Designing a minibinder against a bacterial DUF427 domain-containing protein

Target sequence: MKAVRYGKVIADSDQTIIMEGNHYFPPVAVNRDFLEQSDFTTICCWKGEAHYYNIVVHSERNENAPWYCREPLEKTTNIRNYVAFWRGVKVE

Starting binder, 87 residues: GSPKVYHIPAKGYSAFIYLGVEEPKYSPYAHNFIKKIKSEEDVKEISKIIRELLKKGKSPKEIEKKLRKLFKEGKIVKIVIEPKNAQ

This is the structural model for those sequences.
Amino acid sequence: MKAVRYGKVIADSDQTIIMEGNHYFPPVAVNRDFLEQSDFTTICCWKGEAHYYNIVVHSERNENAPWYCREPLEKTTNIRNYVAFWRGVKVE
Amino acid sequence: GSPKVYHIPAKGYSAFIYLGVEEPKYSPYAHNFIKKIKSEEDVKEISKIIRELLKKGKSPKEIEKKLRKLFKEGKIVKIVIEPKNAQ
């Protein structure tokens, strides 16, 4: 699986975990050169608190498109720090 | 209570519940629901309903109608249901 935005591969792995139709990429598979930390957070009632990145490629910004859970709740500990994508990121 | 944003990830959509937090101003997918939030347990119930209806392929409008039937009154809670490929 590859997560692509602005013509760049943001993440690439054949070891993704699928939950609710979203591919969660292992932390080591994510290219951090294209990411900056966001201060946006959300709460999923069954996964716990999610933290977000912004995708930044040259002058292009895709705010809060990647998310990950630092301390996932008991039923979803397998995705700890795994990164999922939405908001225009192609996952193929 | 503290302002919070809740995320309901689903196949093809991400839904967000904005409680006491300003919603995105420019989303064409933003929806307004009238719902009194009494507790975080109410948010958990709403989240489960949204998740299940999205799994069944219901539209945001159908989800709004269902939620209005289930919850009689309350302050406005902003719910955004956005397709994953929105730009």

The target's site combines strand residues, including N22, T42, I43, C44 and W67, with loops carrying E20, G21, C45, W46, W86 and R87. The binder's first strand makes backbone hydrogen bonds with target I43, its first helix faces C45 and W46, and its second and fourth strands meet W86.

All structures and binding effects here are model predictions, and experiments might show something different. Mutations are always in the binder, and each trial is compared with the incumbent, the best design so far.

Trial 1. E45R/I76L is predicted to improve binding. Binder position 45, in the first helix, and position 76, in the fourth strand, make no steady target contact before or after, so contacts do not explain the gain. Both mutations are carried forward.

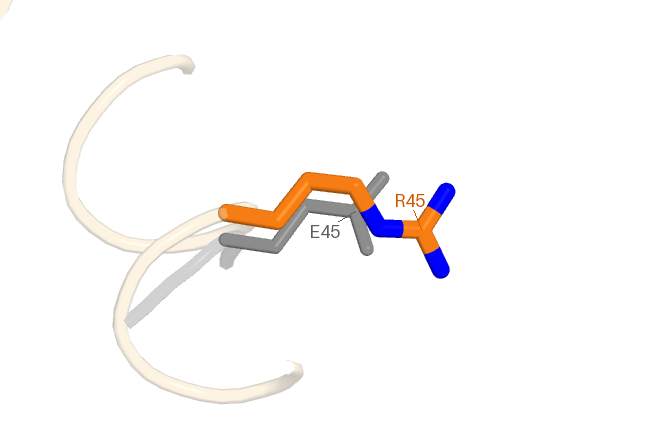
E45R, with no target residue near enough to draw; close-ups show the old side chain in gray, the new in orange and target residues in blue. In every panel, a dashed line is a polar contact in that particular model; the text counts only contacts that most of the models share.

Trial 2. I8M/E82Y is computed to be strongly unfavorable. In the incumbent, first-strand I8 rests against target W46 and fourth-strand E82 against target W86, but the variant has no reliable placement. A flexible methionine may fit less snugly, or tyrosine may be too bulky. The incumbent stands.

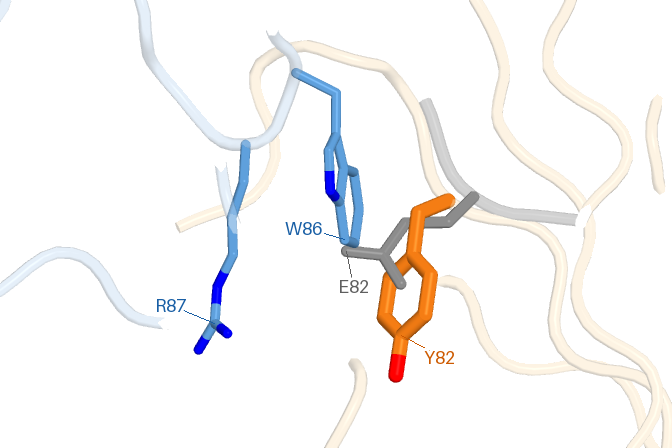
E82Y with target W86 and R87.

Trial 3. V43N/R51S is predicted to impair binding severely, leaving the binding mode uncertain. In the first helix, V43 only grazes target C45, while R51 forms a salt bridge with target E20 and lies against W46. Serine has neither arginine's charge nor its reach, although a polar asparagine at 43 could also disturb the helix's packing. Both are dropped.

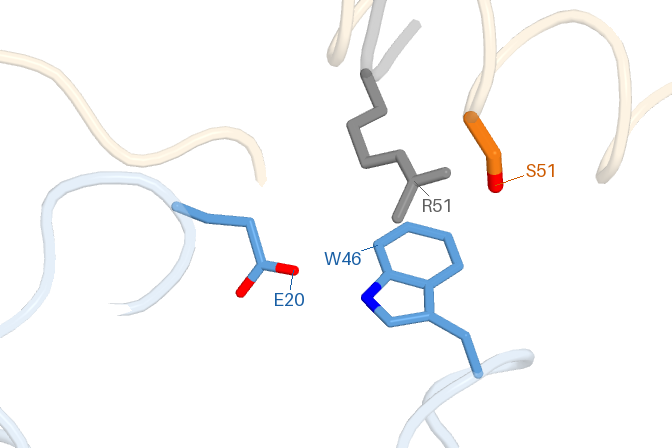
R51S with target E20 and W46, the variant superimposed on the earlier design's pose.

Trial 4. A10V is computed to be highly unfavorable. Binder A10, in the first strand, lightly touches target E20 and N22, and with valine no dependable complex emerges. The likely inference is that this spot has little room for a branched side chain. Alanine stays.

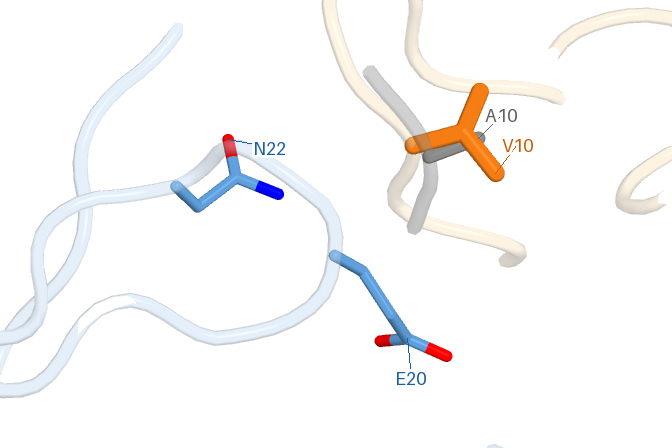
A10V with target E20 and N22.

Trial 5. R51N/E82N is predicted to impair binding greatly, and the binder cannot be docked with confidence. Asparagine is short and neutral, so it probably replaces neither R51's reach to target E20 and W46 nor E82's contact with target W86. Which change matters more is unresolved, and neither is kept.

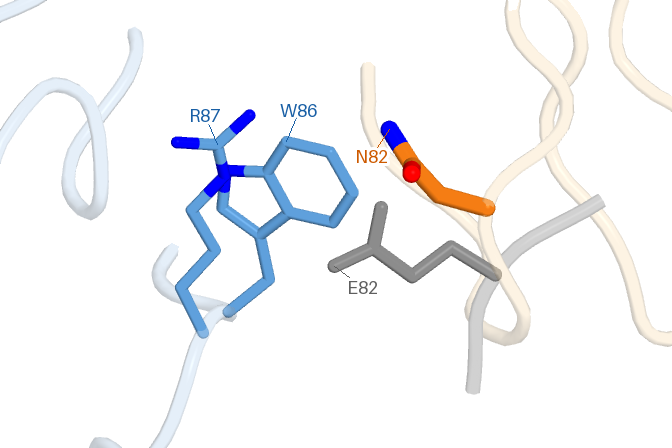
E82N with target W86 and R87.

Trial 6. V5L/H7L is computed to be very unfavorable, with no trustworthy pose. Both original residues hydrogen-bond through their backbones to target I43. Binder V5 also contacts target F40 and T42, while H7 contacts T42 and W67 and hydrogen-bonds to Y52. Leucine's side chain cannot form hydrogen bonds, and it favors strands less than valine does, so either mutation could unsettle the pairing. The incumbent remains.

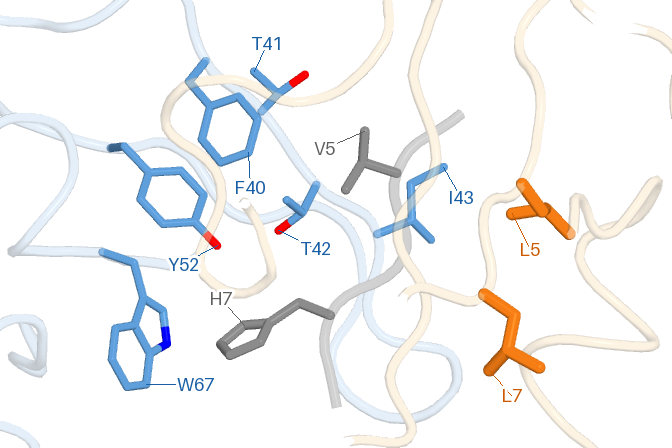
V5L/H7L, overlaid on the earlier pose, with target F40, T42, I43, Y52 and W67.

Trial 7. K48E is predicted to improve binding. The lysine, in the binder's first helix, has no lasting target contact, whereas the glutamate lies against target W46. Its methylene groups may help cover the indole ring, though the charge reversal could also contribute. K48E joins the incumbent.

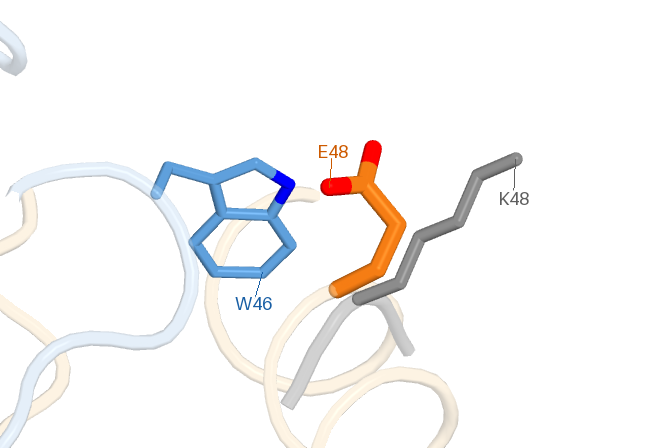
K48E with target W46.

Trial 8. K4A/N85Q is computed to be strongly unfavorable, and the variant's placement is uncertain. First-strand K4 lies against target I43, and loop residue N85 just brushes target G88 and V89. Alanine removes the hydrocarbon stretch with which lysine can cover a hydrophobic residue, a plausible cause, but N85Q may share responsibility. Neither is retained.

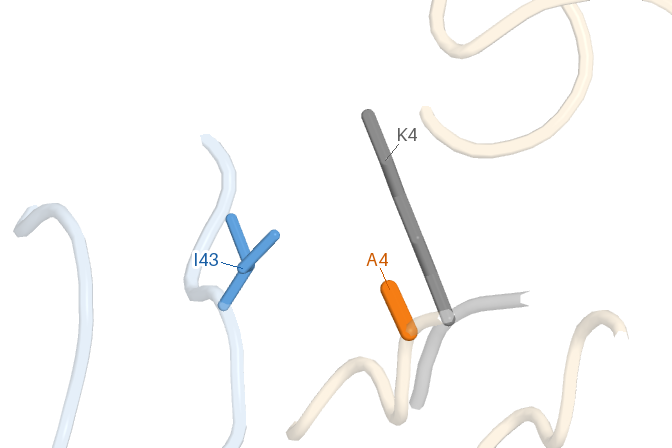
K4A with target I43.

Trial 9. S14A/K44E is predicted to impair binding. Second-strand position 14 still touches target W86, and first-helix position 44 still touches target C45. Elsewhere, binder E82 gains a salt bridge with target R87, while binder P9 loses contact with target C44. The lost hydroxyl or reversed charge may shift the fit, but the contacts give no clear cause. The incumbent is unchanged.

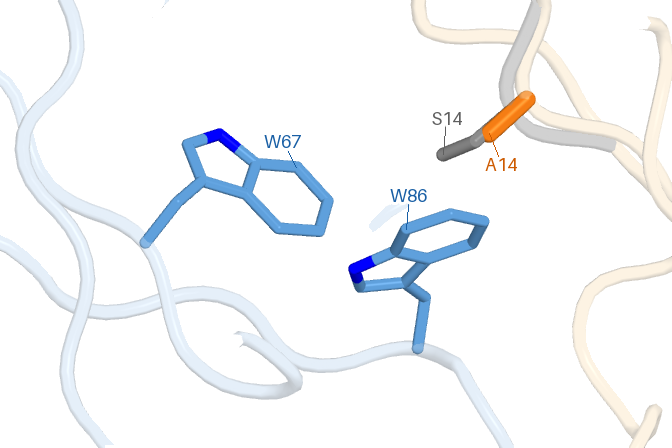
S14A with target W67 and W86.

Trial 10. F16I/R51I is computed to be unfavorable. At second-strand position 16, isoleucine keeps contact with target W86 but loses T42. At 51 it keeps target W46 but loses E20, salt bridge included. Binder V5, P9 and K84 also lose their links to target F40, C44 and G88, respectively. New contacts from binder H7, P9 and E82 to target W86, W67 and R87 apparently do not compensate. The shorter side chains seem unable to span neighboring patches, and both are discarded.

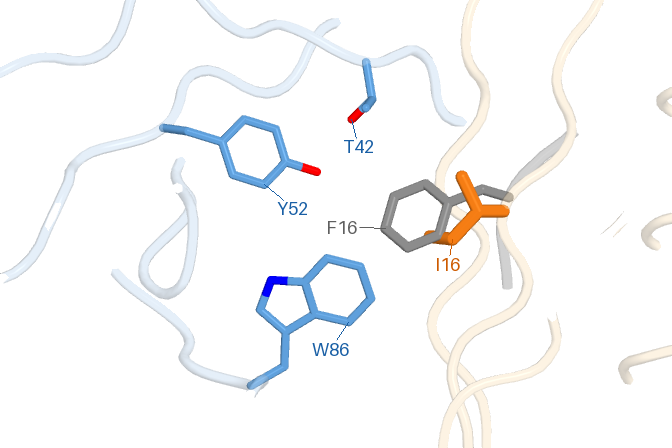
F16I with target T42, Y52 and W86.

Trial 11. P9I/K84R is predicted to impair binding sharply, with no reliable complex. First-strand P9 sits against target C44. Loop residue K84 hydrogen-bonds to target N22 and the backbone of G21, lies on W86, and pairs its backbone with R87 and G88. Arginine keeps the charge, but its broad tip may not fit this network; replacing proline also changes the strand's geometry. Both are rejected.

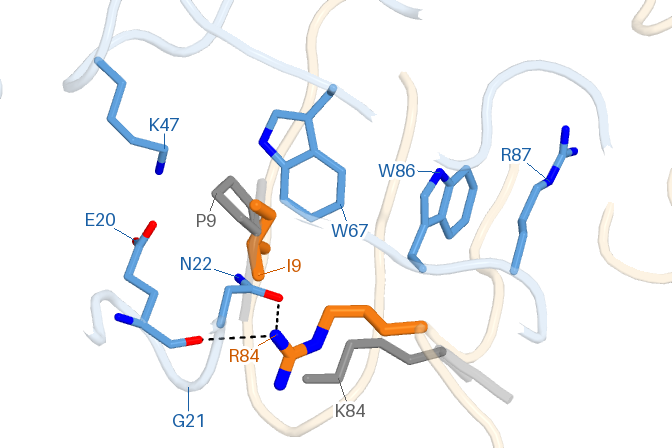
P9I/K84R with target E20, G21, N22, K47, W67, W86 and R87.

Trial 12. Y6G is computed to be highly unfavorable, leaving the pose in doubt. Binder Y6 covers target I43 and C45 from the first strand. Glycine removes the ring and loosens the backbone between V5 and H7, so both packing and strand pairing probably suffer. Tyrosine stays.

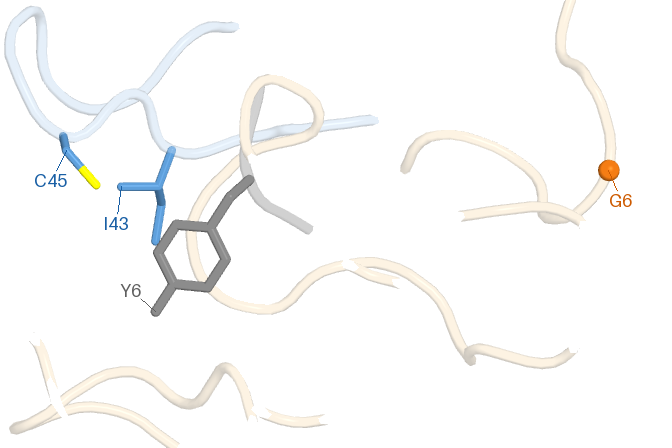
Y6G with target I43 and C45, the variant placed on the earlier design's pose.

Trial 13. G20D/K55E is predicted to improve binding greatly. Neither binder position 20, in a loop, nor 55, in the first helix, steadily contacts the target before or after. Binder P9, however, gains contact with target K47. Added negative charge or a subtle change in the binder's shape may help, but the contacts leave the size of the gain unexplained. Both mutations enter the incumbent.

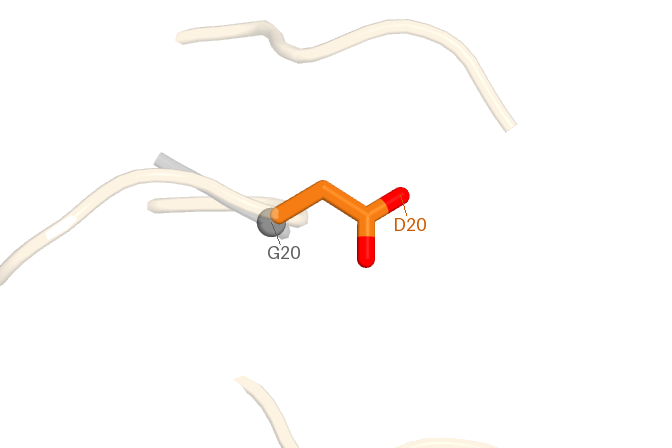
G20D, with no target residue close enough to show.

Trial 14. A10V, on this incumbent, is computed to be strongly unfavorable. The backbone of A10 now hydrogen-bonds to target N22, whereas valine loses that bond and only skims target E20. Binder K11 gains contact with target G21, but R51 stops packing against E20. This fits the idea that extra bulk displaces the strand from the target's loop. Alanine is retained.

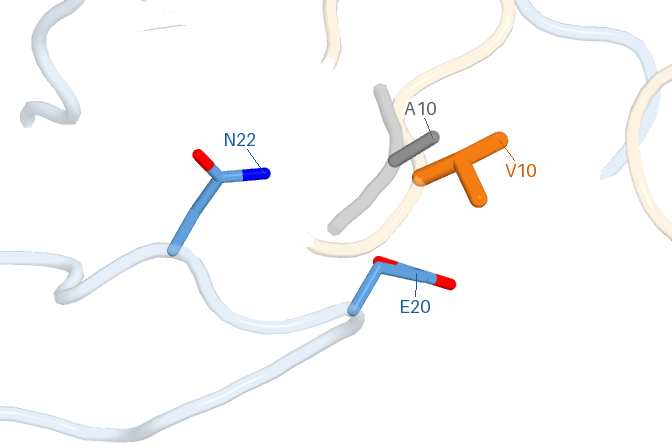
A10V beside target E20 and N22.

Trial 15. A10V/K36P is predicted to impair binding severely, and no convincing pose remains. Binder K36 makes no steady target contact, though proline could disrupt its third-strand location. A10V alone already carries a large predicted penalty, so the effect of K36P cannot be read. The pair is dropped.

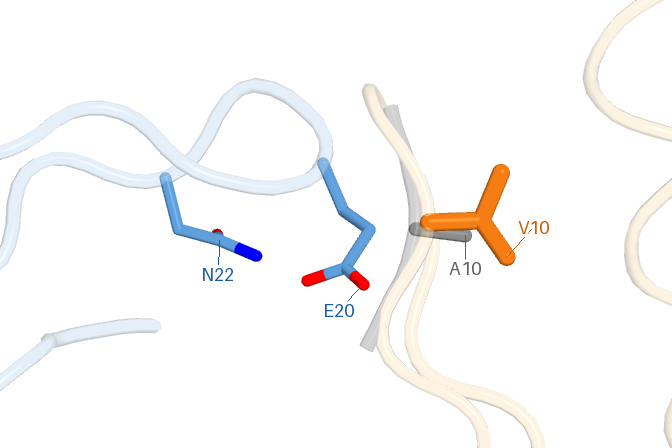
The A10V mutation of A10V/K36P, with target E20 and N22.

Trial 16. A10V/D42E is computed to be very unfavorable, again without a dependable placement. Binder D42, in the first helix, has no stable target contact, and lengthening it does not rescue the design. Valine probably again disturbs the backbone bond to target N22. The incumbent holds.

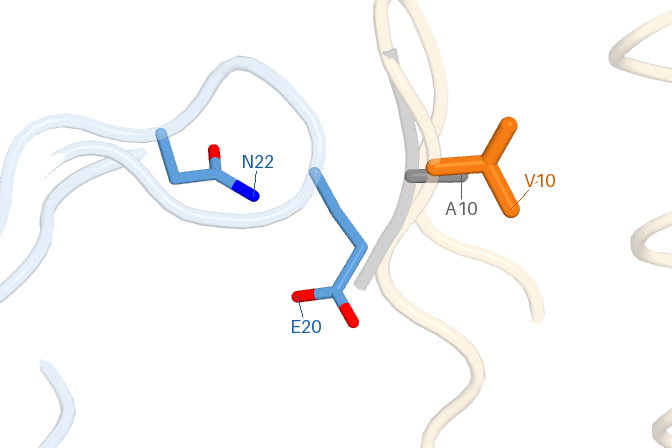
The A10V mutation of A10V/D42E, with target E20 and N22.

Trial 17. A10V/E73N is predicted to impair binding greatly, and the complex is uncertain. Binder E73 lies in a loop without steady target contact. Crowding near target N22 could suffice as an explanation, so little is learned about E73N. Neither mutation is kept.

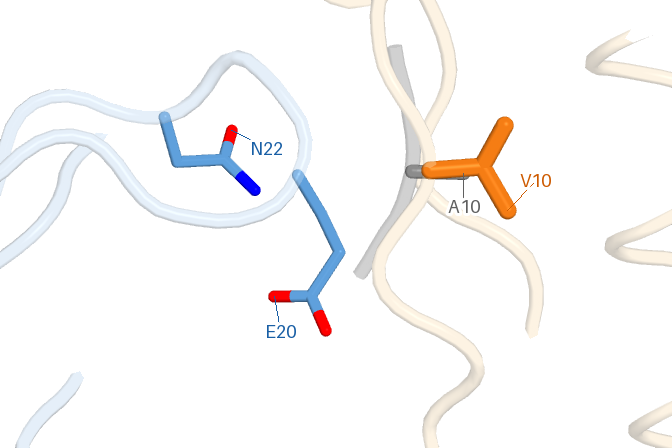
The A10V mutation of A10V/E73N, with target E20 and N22.

The best design comes from trial 13 and carries G20D/E45R/K48E/K55E/I76L. Its predicted binding is far better than the start's, and its interface is modelled with confidence.

Final sequence: GSPKVYHIPAKGYSAFIYLDVEEPKYSPYAHNFIKKIKSEEDVKRISEIIRELLEKGKSPKEIEKKLRKLFKEGKLVKIVIEPKNAQ

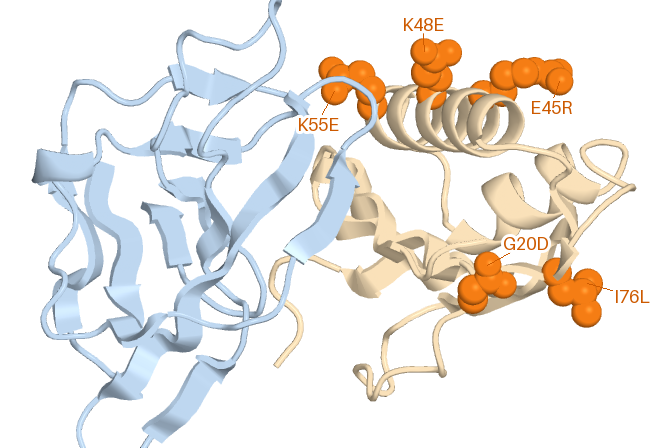
The final complex, with the target pale blue, the binder pale orange and side chains that differ from the start as orange spheres.

The predictions favor an intact first strand, with binder V5 and H7 paired to target I43, H7 hydrogen-bonded to Y52, and P9 against C44 and K47. The clearest side-chain preferences, from single mutations, are tyrosine over glycine at 6 and a small alanine over valine at 10.

Paired mutations suggest, less firmly, keeping a long K4 over target I43; S14, aromatic F16 and E82 around target W86; K44 against target C45; a long R51 reaching target E20 and W46; and K84 in its hydrogen-bond network. Acidic residues at binder 48, and at 20 and 55 together, are computed to be favorable, although none steadily contacts the target in the final complex, where binder S47 and R51 cover W46. The predictions thus favor tuning the periphery while avoiding bulk at 10, glycine at 6 and shorter replacements for the side chains that bridge target patches.